Designing a minibinder against a bacterial universal stress protein

A phenylalanine just after the N terminus marks the binding site on our target, a bacterial universal stress protein. Nearby lie a helix and an exposed β-strand.

Target sequence: MFSHILIPTDGSRASEKAVRAGLDFARETGAKVTAYYAVSPRSHRVYGEGYQFPSGGDAGKEFARRAQKADAKYMLKIARAARDAGVAFDSVISESSPAKGIVEAAKRRDCDIIFMGTRALGGVSKLVRGSVTDQVLRGSKIPVLVYRD

Starting binder: MKKPEIAKELLEKFLEEGVFLAPASPDIYILTLPKGREKGKEPLEELEEFLKVFVKILKRKYSKTYKKYLSKEQYKKAIEIYEEAIKILKKLEK

In the starting model, the binder's second strand pairs with target V144 and V146, while its second helix lies against target F25 and E28. Nothing here has been assayed; every structure and every effect on binding is a model's prediction. Each design mutates the best sequence so far, the incumbent.

Design 1. I30W changes a binder strand residue whose backbone hydrogen-bonds to target V146. The sequence containing it is predicted to bind more loosely. No reliable pose emerges, perhaps because the bulky indole crowds the paired strands.

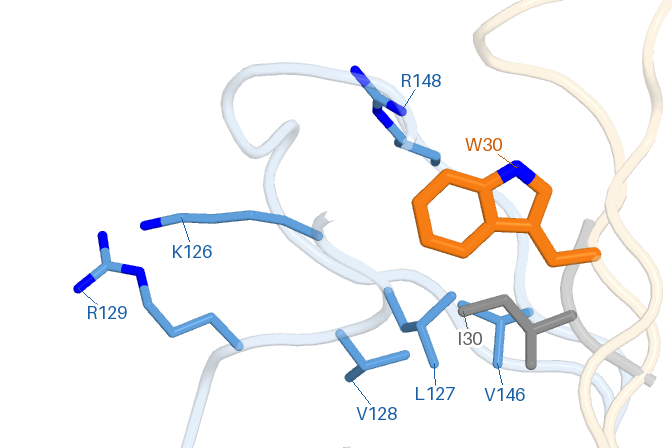
I30W near target R129, V146 and R148, with the old side chain gray, the new one orange and target residues blue. Dashes in these pictures mark polar contacts in a single prediction; the discussion ignores those that don't recur across predictions.

Design 2. Y29K+T32K+Y82F alters the binder's strand and fourth helix. Y29 rests on target F115, L145 and Y147, T32 touches target L137 and hydrogen-bonds to V144, and Y82 makes no lasting contact. The combination disfavors predicted binding. Its placement is uncertain; lysines probably suit these nonpolar surfaces poorly, though neither is tested alone.

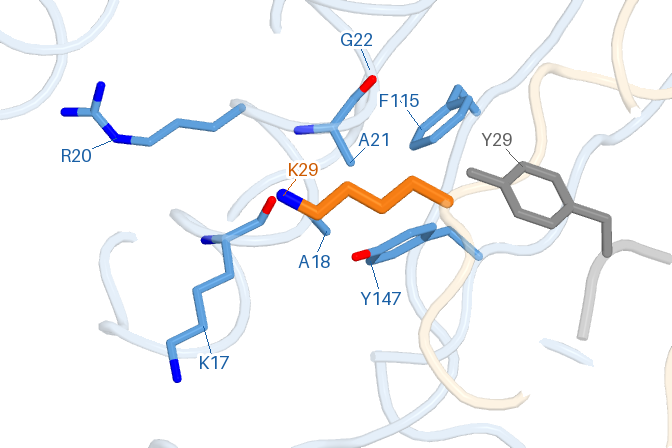
Y29K laid onto the earlier pose, near target F115 and Y147.

Design 3. I30L+K56N changes the residue paired with target V146 and a helix lysine lying against target E28. As far as predicted binding goes, the pair is detrimental. The model cannot settle on a complex. Leucine lacks the β-branching that favors strands, and asparagine removes a positive charge beside a glutamate; either could matter.

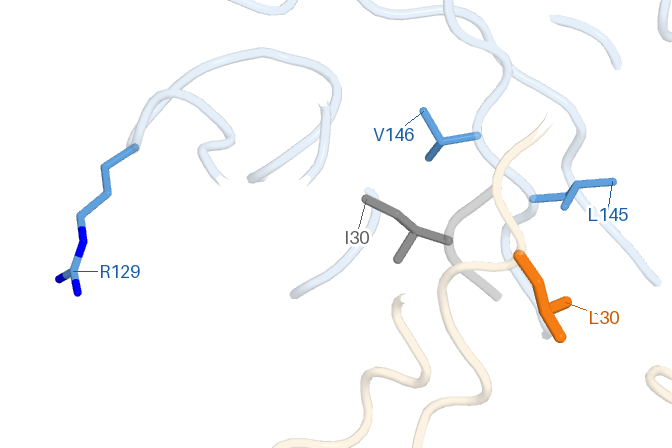
I30L beside target R129, L145 and V146.

Design 4. In D27H+I30Y+R60Q, binder D27 touches target Y147 near the like-charged D149, I30 pairs with target V146, and R60 forms a salt bridge with target E28 near the like-charged R27. Against the incumbent, the computed outcome is negative. There is no dependable pose. Another large ring at position 30, or the missing salt bridge, may outweigh any relief from repulsion.

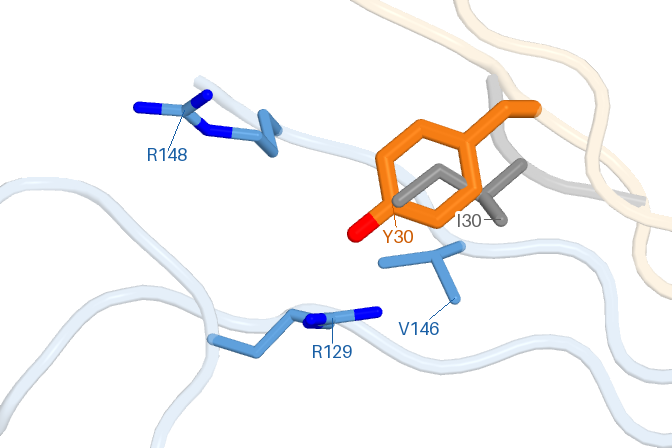
I30Y beside target R129, V146 and R148.

Design 5. E46R+R60H replaces a helix glutamate resting on target F2 and the arginine bridging to target E28. This sequence is expected to bind more loosely. Docking is again uncertain. Histidine, shorter and mostly uncharged, would be a poor partner for E28, but E46R may contribute too.

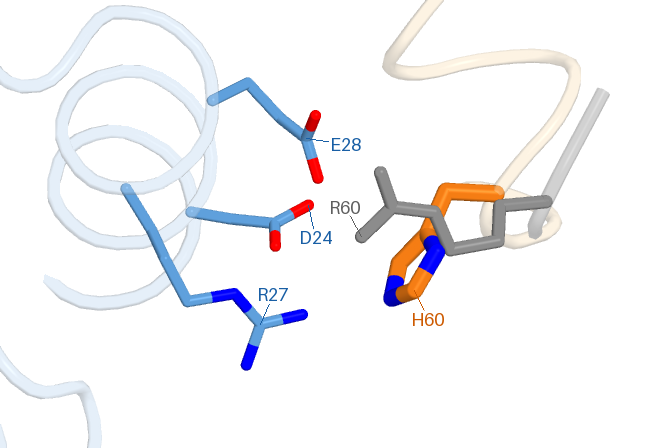
R60H laid onto the earlier pose, with target D24, R27 and E28.

Design 6. I30V+T32I changes the strand residues paired with target V146 and V144; T32 also touches target L137. The pair favors predicted binding and becomes the incumbent. Both backbone pairings persist, and I32 trades threonine's extra hydrogen bond for a more hydrophobic side chain against L137, plausibly a better match. Binder R37 and K41 also reach target P143 and M1, respectively. Neither mutation can be credited alone.

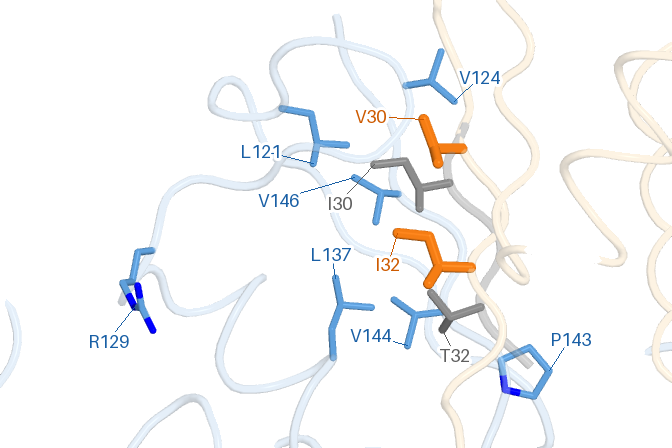
T32I and I30V with target L121, L137, V144 and V146.

Design 7. I28V+R37Q alters a strand residue now backbone-bonded to target R148 and the loop arginine touching target P143. For predicted binding, this is strongly detrimental. No credible pose remains. Losing the arginine's contact might matter, but the two effects cannot be separated.

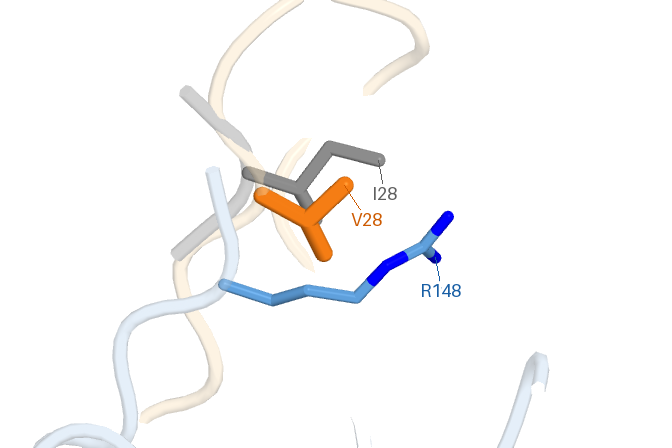
I28V beside target R148.

Design 8. I28V+E46Q+E49A combines the same change opposite target R148 with two in the helix. Binder E46 grazes target F2 and P143, while E49 touches target M1 and hydrogen-bonds to the backbone of M1 and F2. The computed outcome is positive, and all three carry forward. V28 keeps its pairing, Q46 settles against P143, and A49 lies on M1 and F2. Removing charge beside these nonpolar residues may help. R37 loses its contact here too, so that loss alone hardly explains design 7.

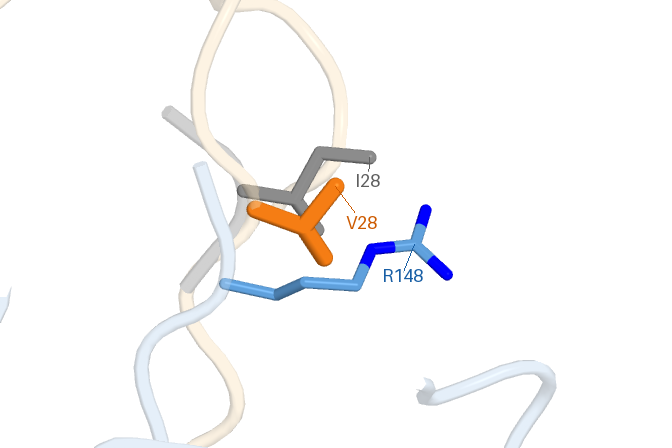
I28V with target R148.

Design 9. I57K replaces a helix isoleucine resting on target F25. This sequence is predicted to bind far more loosely. It yields no trustworthy pose. With only one mutation the inference is cleaner: the aromatic ring probably needs a nonpolar partner, despite the acidic residues nearby.

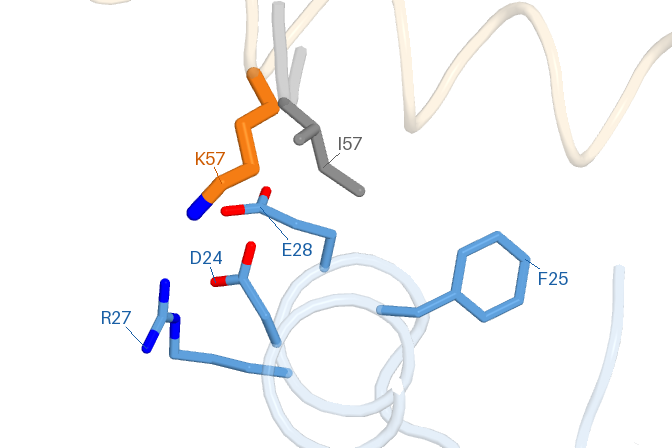
I57K laid onto the earlier pose, with target D24, F25 and E28.

Design 10. L31F changes a strand leucine that only brushes target I113, P143 and V144. It favors predicted binding and joins the incumbent. F31 now nestles against target F2, I113 and P143, suggesting that the ring fills a hydrophobic hollow that leucine leaves partly empty.

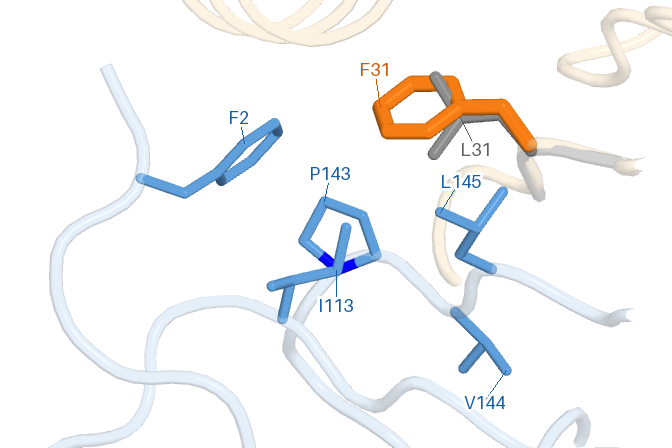
L31F among target F2, I113 and P143.

Design 11. In Y29F+Q46E+K91E, binder Y29 lies on target F115, L145 and Y147, Q46 touches target P143, and K91 has no regular partner. Where predicted binding is concerned, the set is detrimental. F29 and E46 keep the same neighbors, although binder A49 loses target M1. Restored charge at position 46 may cost something, but the contacts offer no clear explanation.

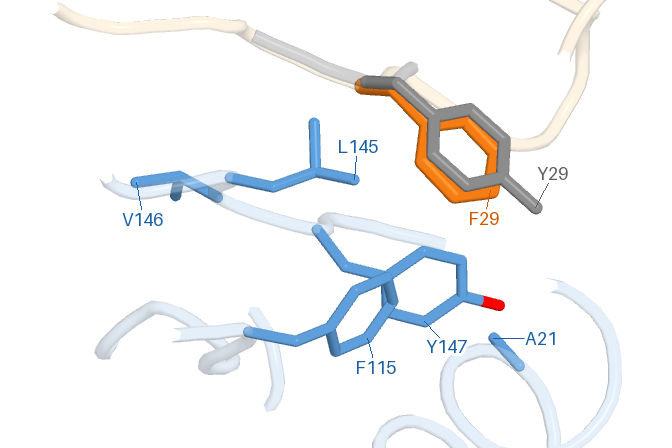
Y29F against target F115, L145 and Y147.

Design 12. F31M+P34L replaces the ring touching target F2, I113 and P143 and a loop proline lying on target K141, I142 and P143. The computed outcome is strongly negative. The binder shifts: M31 meets target V146 instead, L34 only grazes P143, and binder D27 and V28 lose their bonds to target Y147 and R148. The two rigid rings may help hold the strand in place.

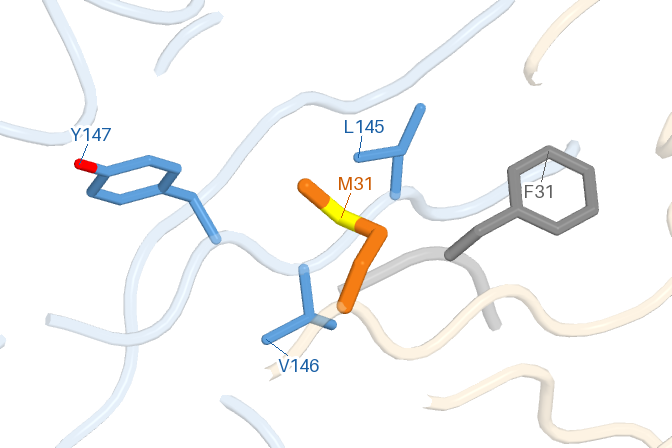
F31M near target L145, V146 and Y147, with the old binder laid onto the new pose.

Design 13. F31V+I32L changes that same phenylalanine and its neighbor, which touches target L137 and pairs with V144. This sequence is expected to bind much more loosely. The model finds no convincing complex. Valine is probably too short for the hollow beside target F2, and leucine may suit the strand less well.

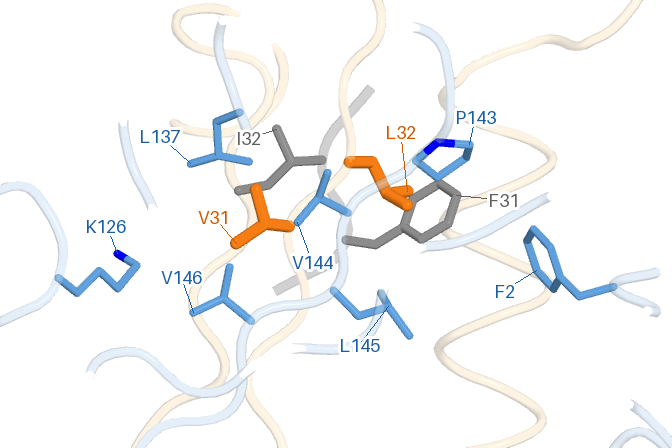
F31V and I32L with target F2, L137, P143 and V144.

Design 14. V28S+K56M alters the residue backbone-bonded to target R148 and the lysine against target E28. Together they disfavor predicted binding. Both contacts survive, so they do not explain the decline; serine's weaker strand preference or the lost positive charge might.

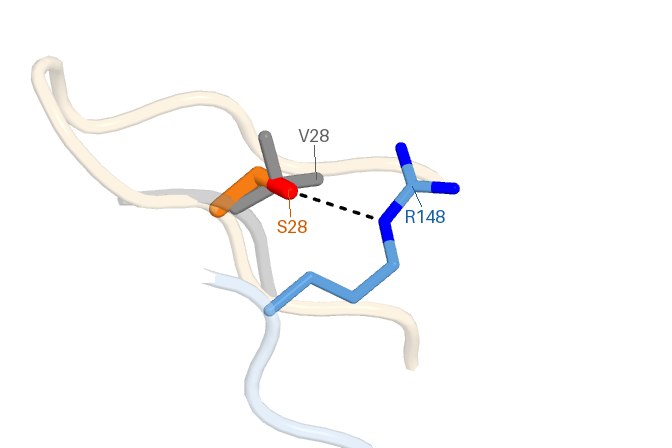
V28S beside target R148.

Design 15. Q46I+V53N changes helix residues touching target P143 and target M1, F25, E28 and T29, respectively. For modelled binding, the pair is strongly detrimental. No stable placement is found. Burying a polar amide against F25 is a plausible cause, although Q46I could share the blame.

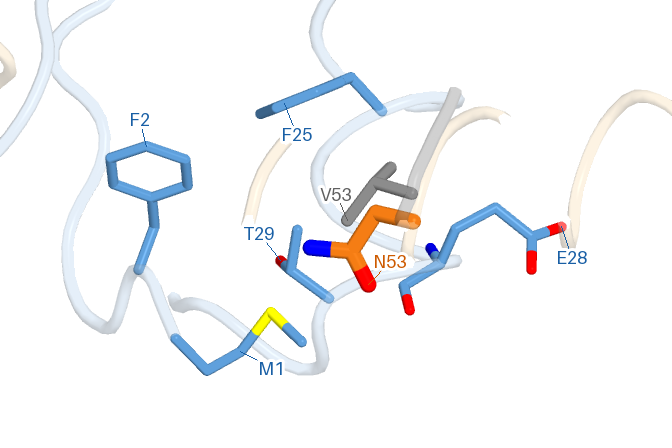
V53N laid onto the earlier pose, with target M1, F25, E28 and T29.

Design 16. L21V+P23E changes two residues in the binder's first strand, neither in sustained contact with the target. The computed outcome is positive, making this the incumbent. The new residues also stay clear, so contacts cannot account for the gain. Valine favors strands and replacing proline frees a backbone NH, which might steady the binder's own sheet.

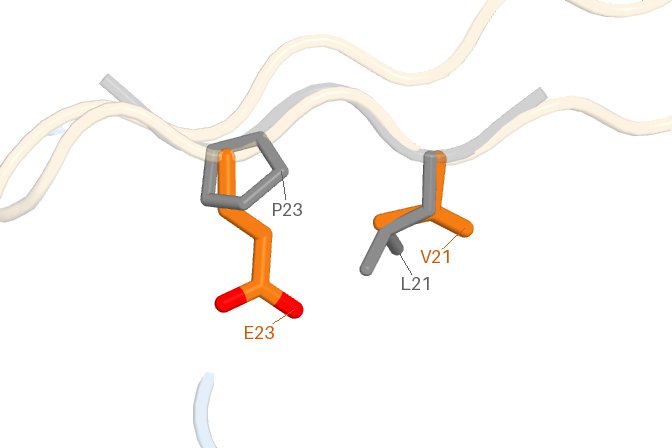
L21V and P23E, with no target residue close enough to draw.

Design 17. Y29F+L33V+L47A changes the tyrosine on target F115, L145 and Y147, plus loop and helix leucines without steady target partners. This sequence is predicted to bind far more loosely. Its pose is unresolved. Since F29 keeps its contacts in design 11, shrinking the leucines may have disturbed the binder's internal packing.

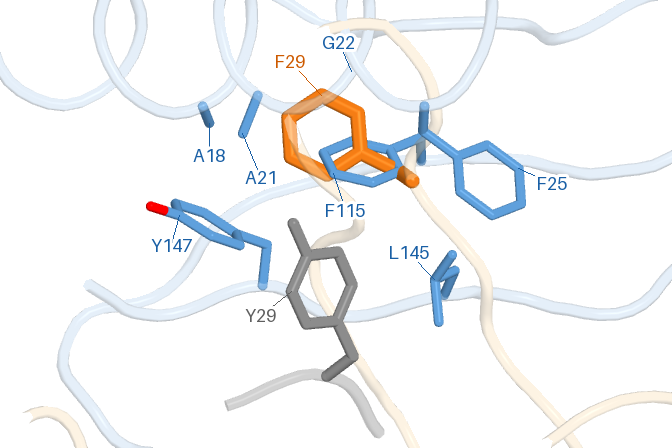
Y29F laid onto the earlier pose, near target F115, L145 and Y147.

The best overall is design 16, carrying L21V+P23E+I28V+I30V+L31F+T32I+E46Q+E49A. It is predicted to bind far better than the start, with a confidently modelled interface.

Final binder: MKKPEIAKELLEKFLEEGVFVAEASPDVYVFILPKGREKGKEPLEQLEAFLKVFVKILKRKYSKTYKKYLSKEQYKKAIEIYEEAIKILKKLEK

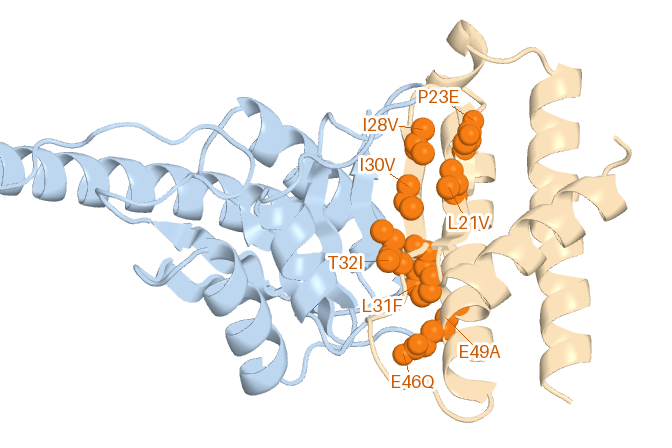
The final complex, target pale blue and binder pale orange, with changed side chains as orange spheres.

What does this target want? The predictions favor a binder strand with β-branched residues at 28, 30 and 32, backbone-paired with target R148, V146 and V144. Between them sit aromatics: Y29 on target F115, L145 and Y147, and F31 against target F2, I113, P143 and L145. Binder P34 follows, on target P143 and its loop.

On the helix, the predictions favor uncharged residues at 46 and 49 beside target F2, and hydrophobic F50, V53 and I57 over target F25. At the rim, binder R60 bridges to target D24 and E28, and K61 to D24.

They argue against tryptophan at 30 and lysine at 57. Less certainly, because the mutations come in groups, they discourage lysines at 29 and 32, a smaller residue at 31, a polar one at 53, and giving up R60.